Client: Which surface of the ester cyclase from Chloroflexota does this 65-residue minibinder cover?

The target sequence is: MSTATNQAVLEQARRYFNVGDIEGYLTTLYAPDAIAHFLPPELPQGHAGLRIFYTAFLASFPDVQLHFDDIIAEGDTLAVRYHVAGAHLGEFNGIPATGRQFTISGATMLRFVAGKVVERWSHSDFVGLMQQLGVIPAQATA

The starting binder is: SNNLSKEEIQEFLQRYMFLHILMRAKLKENKDNGEITDEEVEEMIKELNEEFKDILEFISKALAQ

Predicted structure:
Amino acid sequence: MSTATNQAVLEQARRYFNVGDIEGYLTTLYAPDAIAHFLPPELPQGHAGLRIFYTAFLASFPDVQLHFDDIIAEGDTLAVRYHVAGAHLGEFNGIPATGRQFTISGATMLRFVAGKVVERWSHSDFVGLMQQLGVIPAQATA
Amino acid sequence: SNNLSKEEIQEFLQRYMFLHILMRAKLKENKDNGEITDEEVEEMIKELNEEFKDILEFISKALAQ
């Protein structure tokens, strides 16, 4: 039953993310002190560090939609294959808005305690993002 | 020629992308606290953006190898 509860929490968090409600996303999904391994260690842990990242991300891609393609559950861990789609409508890392649409895939592992994520690992195709925004070439490497 | 794997290139880009976001947030905080001026923030942001552009050029060359 904790597996089904964890998936329901994750799906509700996705709904908050998809309407740009950062606080709803964070408080629904993450323990206040959650460890997000995909953030640089210089960021504060927990909600404070996640807020810095997602505020910037949603400012650049305000219409972004998160989609879960596969969810695999074992114990208190969910492994998720996902994709995010949106348009480059705000400045990102010094790159002026291009208006280009993108879709990038990723995978994440989420460890839950008492219905909240306490630890997360993630990989997203950020090279693919930059190629789709037109700031690096789309050609494959030799 | 460059010998970075595709995985190393992805991790490199992700690291600098996130660090750029962090540095922008720290600069905004320092401006809001009165520790640096609007002009200093603009100059430092310009430098961060130029550094990220250099990172993208490096990645482009590494992917072309």
């Amino acid at each position: 039953m904790s597996t089904a509860t964890n998936q329901a929490v994750l799906e509700q968090a996705r709904r908050y993310f998809n309407v740009g409600d950062i606080e709803g996303y964070l408080t629904t999904l993450y323990a206040p002190d959650a460890i997000a391994h995909f953030l640089p260690p210089e960021l504060p842990q927990g909600h404070a560090g996640l807020r810095i990242f997602y505020t910037a991300f949603l400012a650049s891609f305000p219409d972004v939609q998160l989609h879960f393609d596969d969810i695999i559950a074992e114990g208190d861990t969910l492994a998720v294959r996902y994709h995010v789609a949106g348009a480059h409508l705000g400045e990102f890392n010094g790159i002026p808005a291009t208006g280009r649409q993108f879709t990038i895939s990723g995978a994440t592992m989420l460890r839950f305690v008492a219905g909240k994520v306490v630890e997360r690992w993630s990989h997203s195709d950020f090279v693919g993002l930059m190629q789709q925004l037109g700031v690096i070439p789309a050609q494959a490497t030799a | 020629s460059n010998n970075l794997s595709k995985e190393e290139i992805q991790e490199f880009l992700q690291r600098y992308m996130f660090l750029h976001i962090l540095m922008r947030a720290k600069l905004k905080e320092n401006k809001d606290n009165g520790e640096i001026t609007d002009e200093e923030v603009e100059e430092m942001i310009k430098e961060l953006n130029e550094e990220f552009k250099d990172i993208l050029e490096f990645i482009s060359k590494a992917l072309a190898q």

Consultant: It covers a largely hydrophobic patch around target F38, P40, F53, F92 and F126, bordered by polar E42 and N93. The binder's first helix lies across this patch, while its second reaches target M130, V135 and I136. All the complexes here are modeled, so structures and binding outcomes alike are predictions, not measurements.

Client: What does the first round's change, Q14T in the binder's first helix, do?

Consultant: It is predicted to impair binding, so the starting design stays. Threonine rests against target F126 as glutamine does, but binder M17 and F52 lose contact with target M130, while binder K6 gains a hydrogen bond to target Q139. The branched side chain may shift how the helix sits.

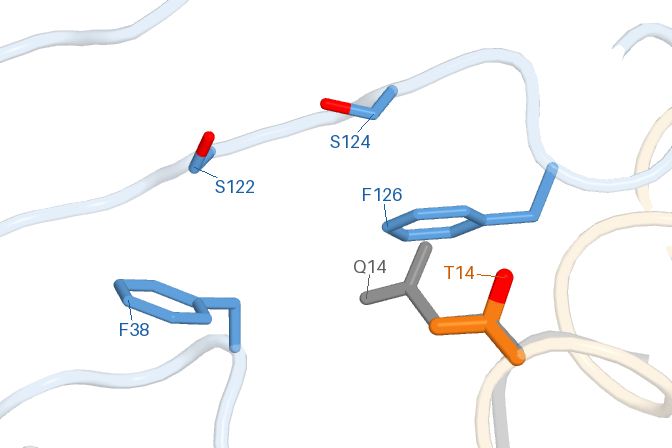
Q14T near target S124 and F126, with the old side chain gray, the new one orange and target residues blue. Throughout, dashed lines are the polar contacts of just the one model drawn; only those that persist from model to model count as bonds in the text.

Client: What about I21K, farther along that helix?

Consultant: Predicted binding is greatly reduced, and the change is dropped. Isoleucine nestles against target I52, F53 and A56. Lysine gives up I52 and hydrogen-bonds to target N93, while binder M17 loses its backbone bond to that residue. The likely cost is placing a charge in hydrophobic surroundings.

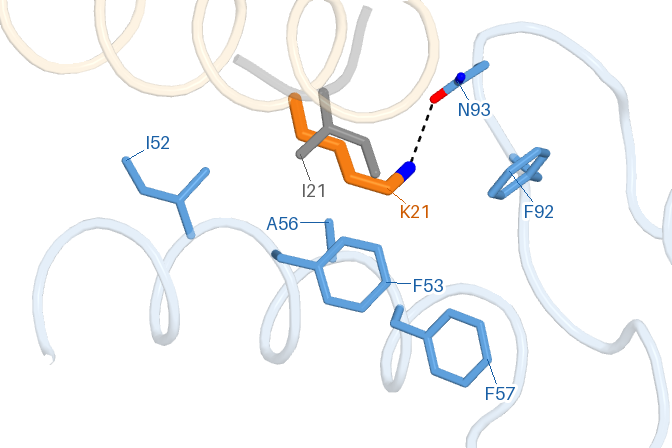
I21K beside target I52, F53, A56 and N93.

Client: How do I9L, L13K, I21F and A62S fare together?

Consultant: This variant is predicted to bind far worse and is set aside. It has no reliable placement on the target, so its contacts are unknown. Originally, binder I9 and A62 contribute little contact, whereas L13 lies against target F126, V127 and M130. A charge there, or a bulky ring at binder position 21, could be responsible.

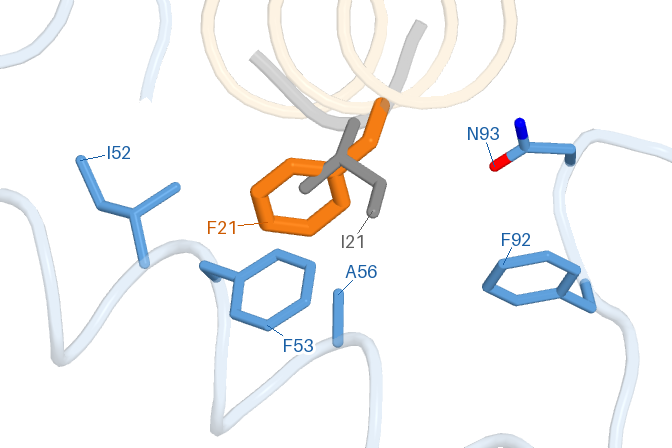
I21F laid onto the earlier design's pose, near target I52, F53 and A56.

Client: And a round with L13I, M17F, F18M and L56Y?

Consultant: The set is strongly disfavored by the calculation, leaving the start as the best design so far. All four positions make hydrophobic contacts, including binder M17 with target F92 and F126, and binder F18 with target F38 and F53. Reshaping them together may spoil the fit, but without a dependable complex the cause is uncertain.

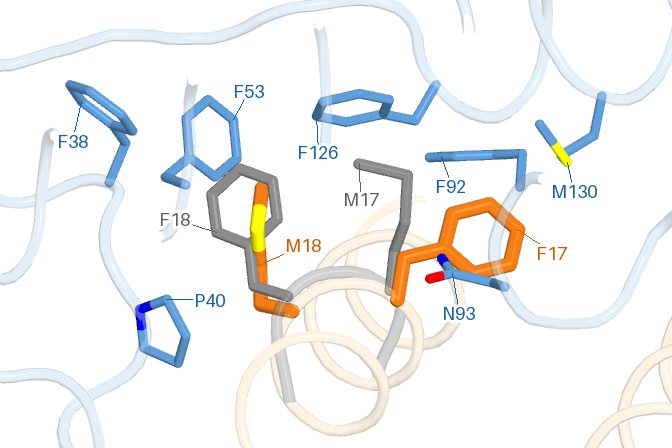
F18M and M17F with target F38, F53, F92 and F126.

Client: What happens with E7T, Y16N, L56W and Q65I?

Consultant: They are computed to be unfavorable and are not kept. On the second helix, tryptophan at 56 retains target M130 and V135 but trades I136 for packing and a hydrogen bond with target N93. Binder Q10 and M17 also lose their hydrogen bonds to target V127 and N93, respectively. The other changed positions make little or no contact, so the large ring is a plausible, unproven cause.

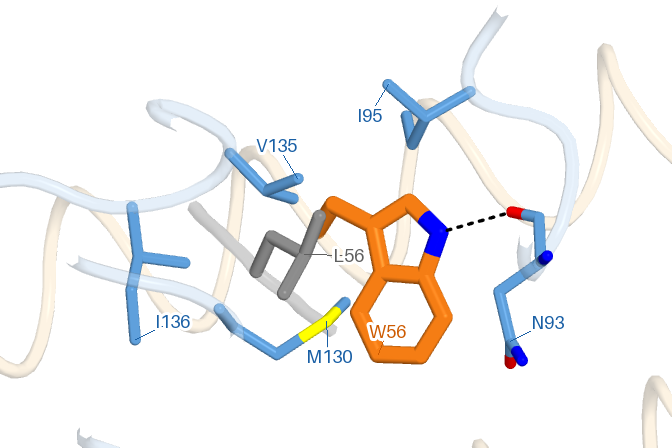
L56W among target N93, M130, V135 and I136.

Client: How about E11D, R15Y, F18I and E47K?

Consultant: This combination is predicted to improve binding and becomes the best design so far. At binder position 15, arginine's salt bridge to target E42 gives way to a tyrosine that hydrogen-bonds to E42 and lies against it and P40. At 18, isoleucine keeps target F38, P40 and F53, releases L39 and F126, and adds L43. Binder position 11 only grazes target H123, and 47 makes no lasting contact. Better fit along the target's P40 loop may explain the gain, though no single change can take the credit.

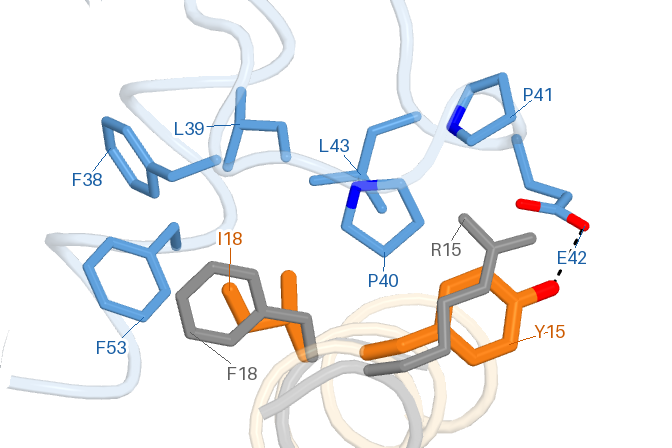
F18I and R15Y with target F38, P40, E42, L43 and F53.

Client: With those four in place, what does L22Y in the first helix do?

Consultant: Predicted binding is improved, and the change is carried forward. Leucine touches target E42 and L43; tyrosine keeps both and extends to P44 and I52. Its ring probably helps by spanning that loop and the neighboring target helix, while its hydroxyl can tolerate a polar edge.

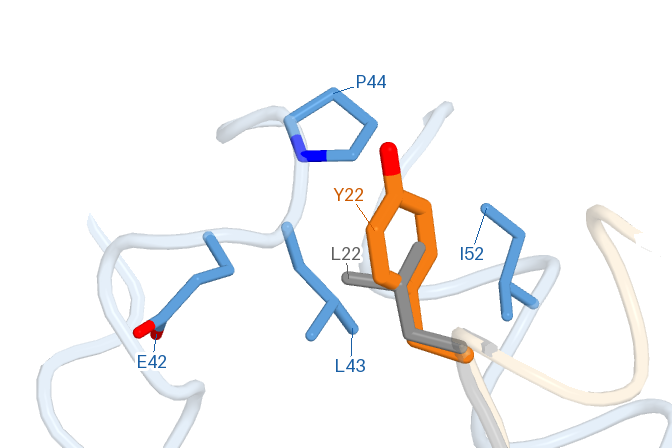
L22Y beside target E42, L43, P44 and I52.

Client: And A25H, one helical turn along?

Consultant: Predicted binding is essentially unchanged, so alanine stays. Histidine makes fuller contact with target I52, which alanine only brushes. Binder Y22 gains a hydrogen bond to the backbone of target E42, but binder L63 loses contact with target V127, so the effects may offset.

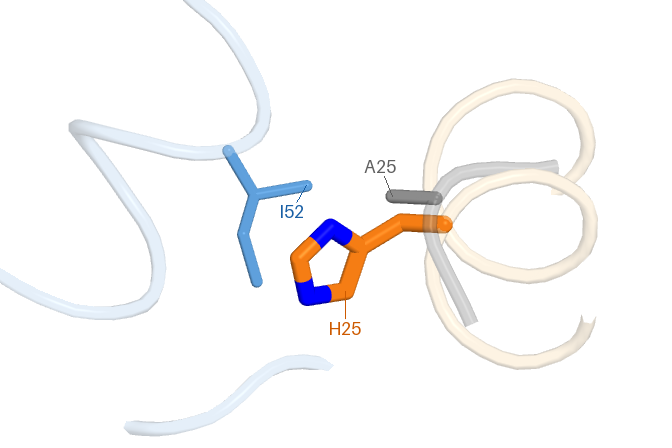
A25H next to target I52.

Client: What comes of Q14L, L19M, I21Y and F52S?

Consultant: Together they are predicted to impair binding severely and are discarded. Binder position 14 still meets target F126, and methionine at 19 adds target P40 to its E42 contact. However, tyrosine at 21 loses target I52, and binder Y22 loses target P44. On the second helix, serine at 52 replaces packing against target N93 and I95 with a hydrogen bond to the N93 backbone. Crowding at 21 and lost bulk at 52 are both reasonable suspects.

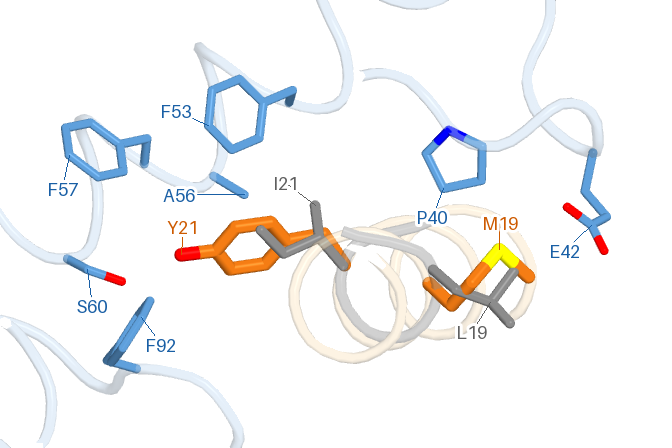
I21Y and L19M with target P40, E42, F53, A56 and F92.

Client: How does S60A in the second helix turn out?

Consultant: The calculation has no real preference, and serine is retained. Either side chain only skims target I136 and P137, suggesting that the hydroxyl matters little. Binder L63 slips off target V127 without an evident penalty.

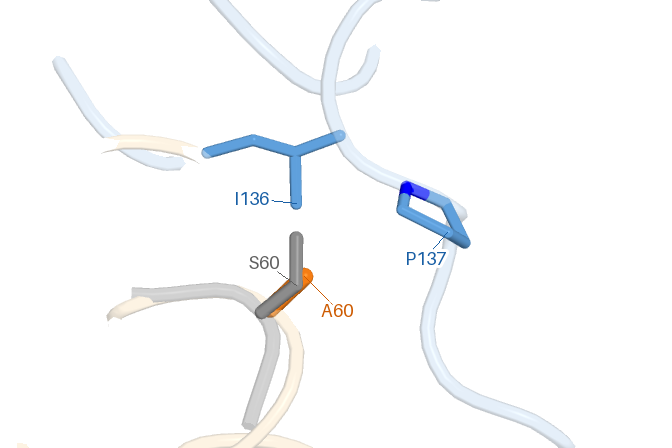
S60A near target I136 and P137.

Client: What about a round of K6Y, R24A, L27I and F58I?

Consultant: The variant is predicted to bind about as well as the best design so far and is not adopted. Lysine at 6 hardly reaches target Q139, whereas tyrosine lies against V127 and Q139 and hydrogen-bonds to D125. Alanine at 24 forfeits arginine's hydrogen bonds and packing with target N93, though binder H20 picks up a bond there. Binder positions 27 and 58 stay out of steady contact. Gains and losses may balance.

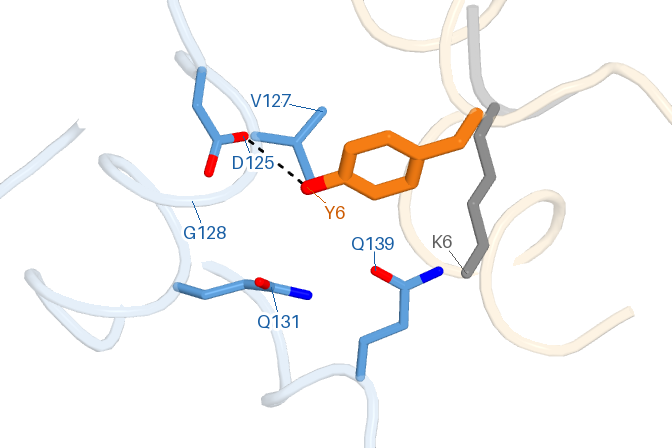
K6Y with target D125, V127 and Q139.

Client: And K6M, Q10E, Y22Q and I59L?

Consultant: They are computed to be highly unfavorable and are left behind. No trustworthy bound arrangement emerges, so only the old contacts offer clues. Binder Q10 hydrogen-bonds to the backbone of target S124, F126 and V127, and charged glutamate cannot donate such bonds as glutamine can. Y22Q also removes the ring that reaches target P44 and I52. Either could matter more than the lightly engaged binder positions 6 and 59.

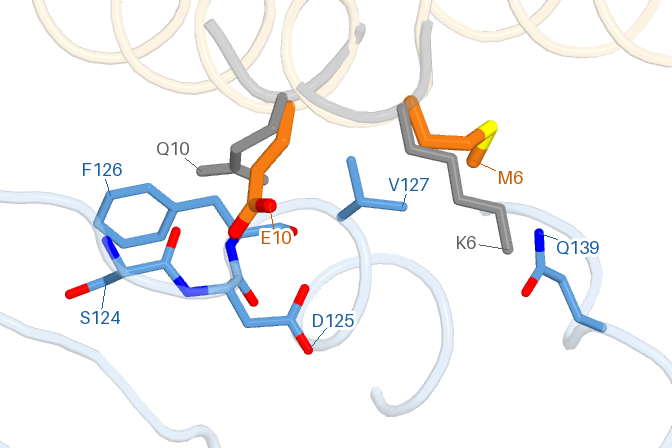
Q10E and K6M laid onto the earlier design's pose, near target S124, F126, V127 and Q139.

Client: What does I59V, in the second helix, do alone?

Consultant: It is computed to be about neutral, so isoleucine remains. Both residues make only glancing contact with target I136, which may be why trimming a carbon has so little effect.

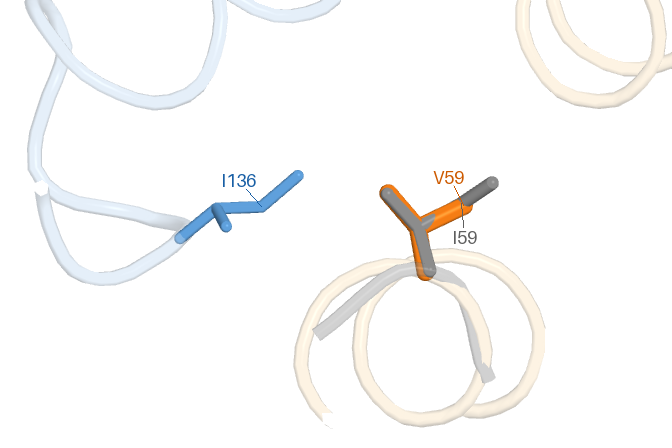
I59V beside target I136.

Client: How do L13D, M17I, L19Y and L63I fare?

Consultant: Predicted binding is sharply reduced, and none is kept. Each position retains its target partners, and new hydrogen bonds even appear, including one from binder D13 to the backbone of target V127. Yet aspartate puts a charge against target F126 and V127, where leucine offers a nonpolar surface. Binder Q10 also loses its bonds to their backbone, and binder I18 loses target L43. Burying that charge may be costly, although this round does not isolate it.

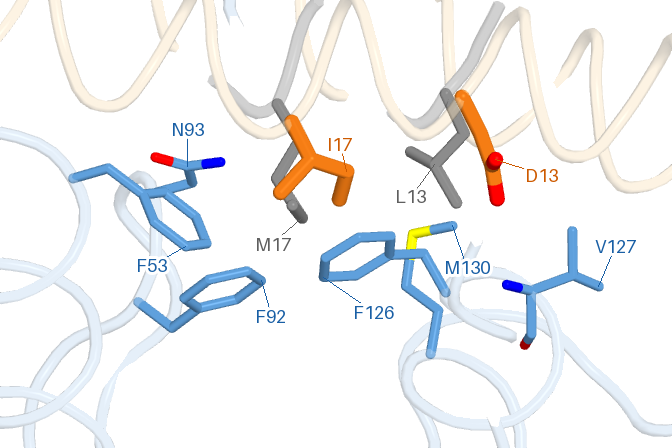
M17I and L13D with target F92, N93, F126 and V127.

Client: What does Q14T do on the best design so far, with Y15, I18 and Y22 present?

Consultant: Here predicted binding is about the same, and glutamine stays. Threonine again keeps the contact with target F126. The contacts with target M130 that it disrupts in the starting design are already absent from binder M17 and F52, which may explain why its earlier penalty does not recur.

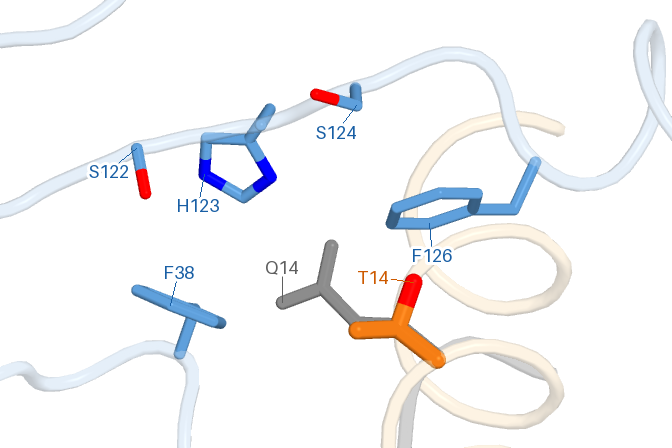
Q14T near target S122, H123, S124 and F126.

Client: And Q10Y, H20L, Y22K and S60V?

Consultant: That variant is predicted to bind much worse and is not taken up. Its position on the target is too uncertain to read contacts from. Tyrosine at 10 removes the amide that bonds to the target backbone, and lysine at 22 replaces a well-packed ring with a flexible, charged chain. These seem likelier causes than the changes at binder 20 and 60, which previously make only marginal contact.

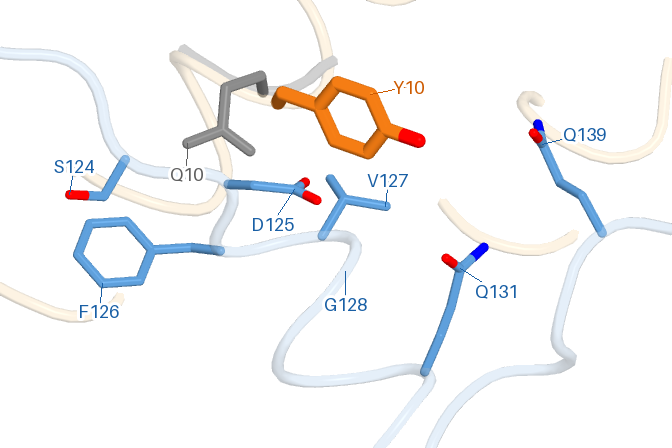
Q10Y laid onto the earlier design's pose, near target S124, D125, F126 and V127.

Client: Which design is best overall?

Consultant: The one carrying E11D, R15Y, F18I, L22Y and E47K. It is predicted to bind far better than the start, with a confidently modeled interface.

Its sequence is: SNNLSKEEIQDFLQYYMILHIYMRAKLKENKDNGEITDEEVEEMIKKLNEEFKDILEFISKALAQ

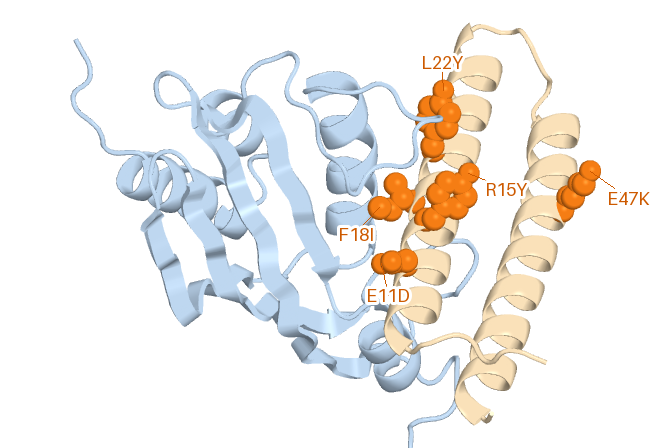
The whole final complex, with the target pale blue, the binder pale orange and side chains that differ from the start as orange spheres.

Client: So what does this target want from a binder?

Consultant: The predictions favor a first helix with a hydrophobic face and well-placed polar anchors. Binder L13 and M17 cover target F126 and its neighbors, while aliphatic I18 and I21 fit around target F53. Tyrosine at binder 22, reaching target P44 and I52, has the clearest individual support; Y15 and I18 are favored as part of a group. Binder Q10 supplies an amide for the target backbone around F126, and binder R24 hydrogen-bonds to target N93, though its loss is tolerated in one combination. On the second helix, nonpolar F52, L56 and L63 cover target I95, M130 and V127, respectively.

The calculation is largely indifferent to the single changes at binder 25, 59 and 60, and argues most directly against lysine at 21. With less certainty, because the changes come in groups, it also disfavors charge at 13, aromatic rings at 21 or 56, a small polar residue at 52, and giving up Q10 or Y22.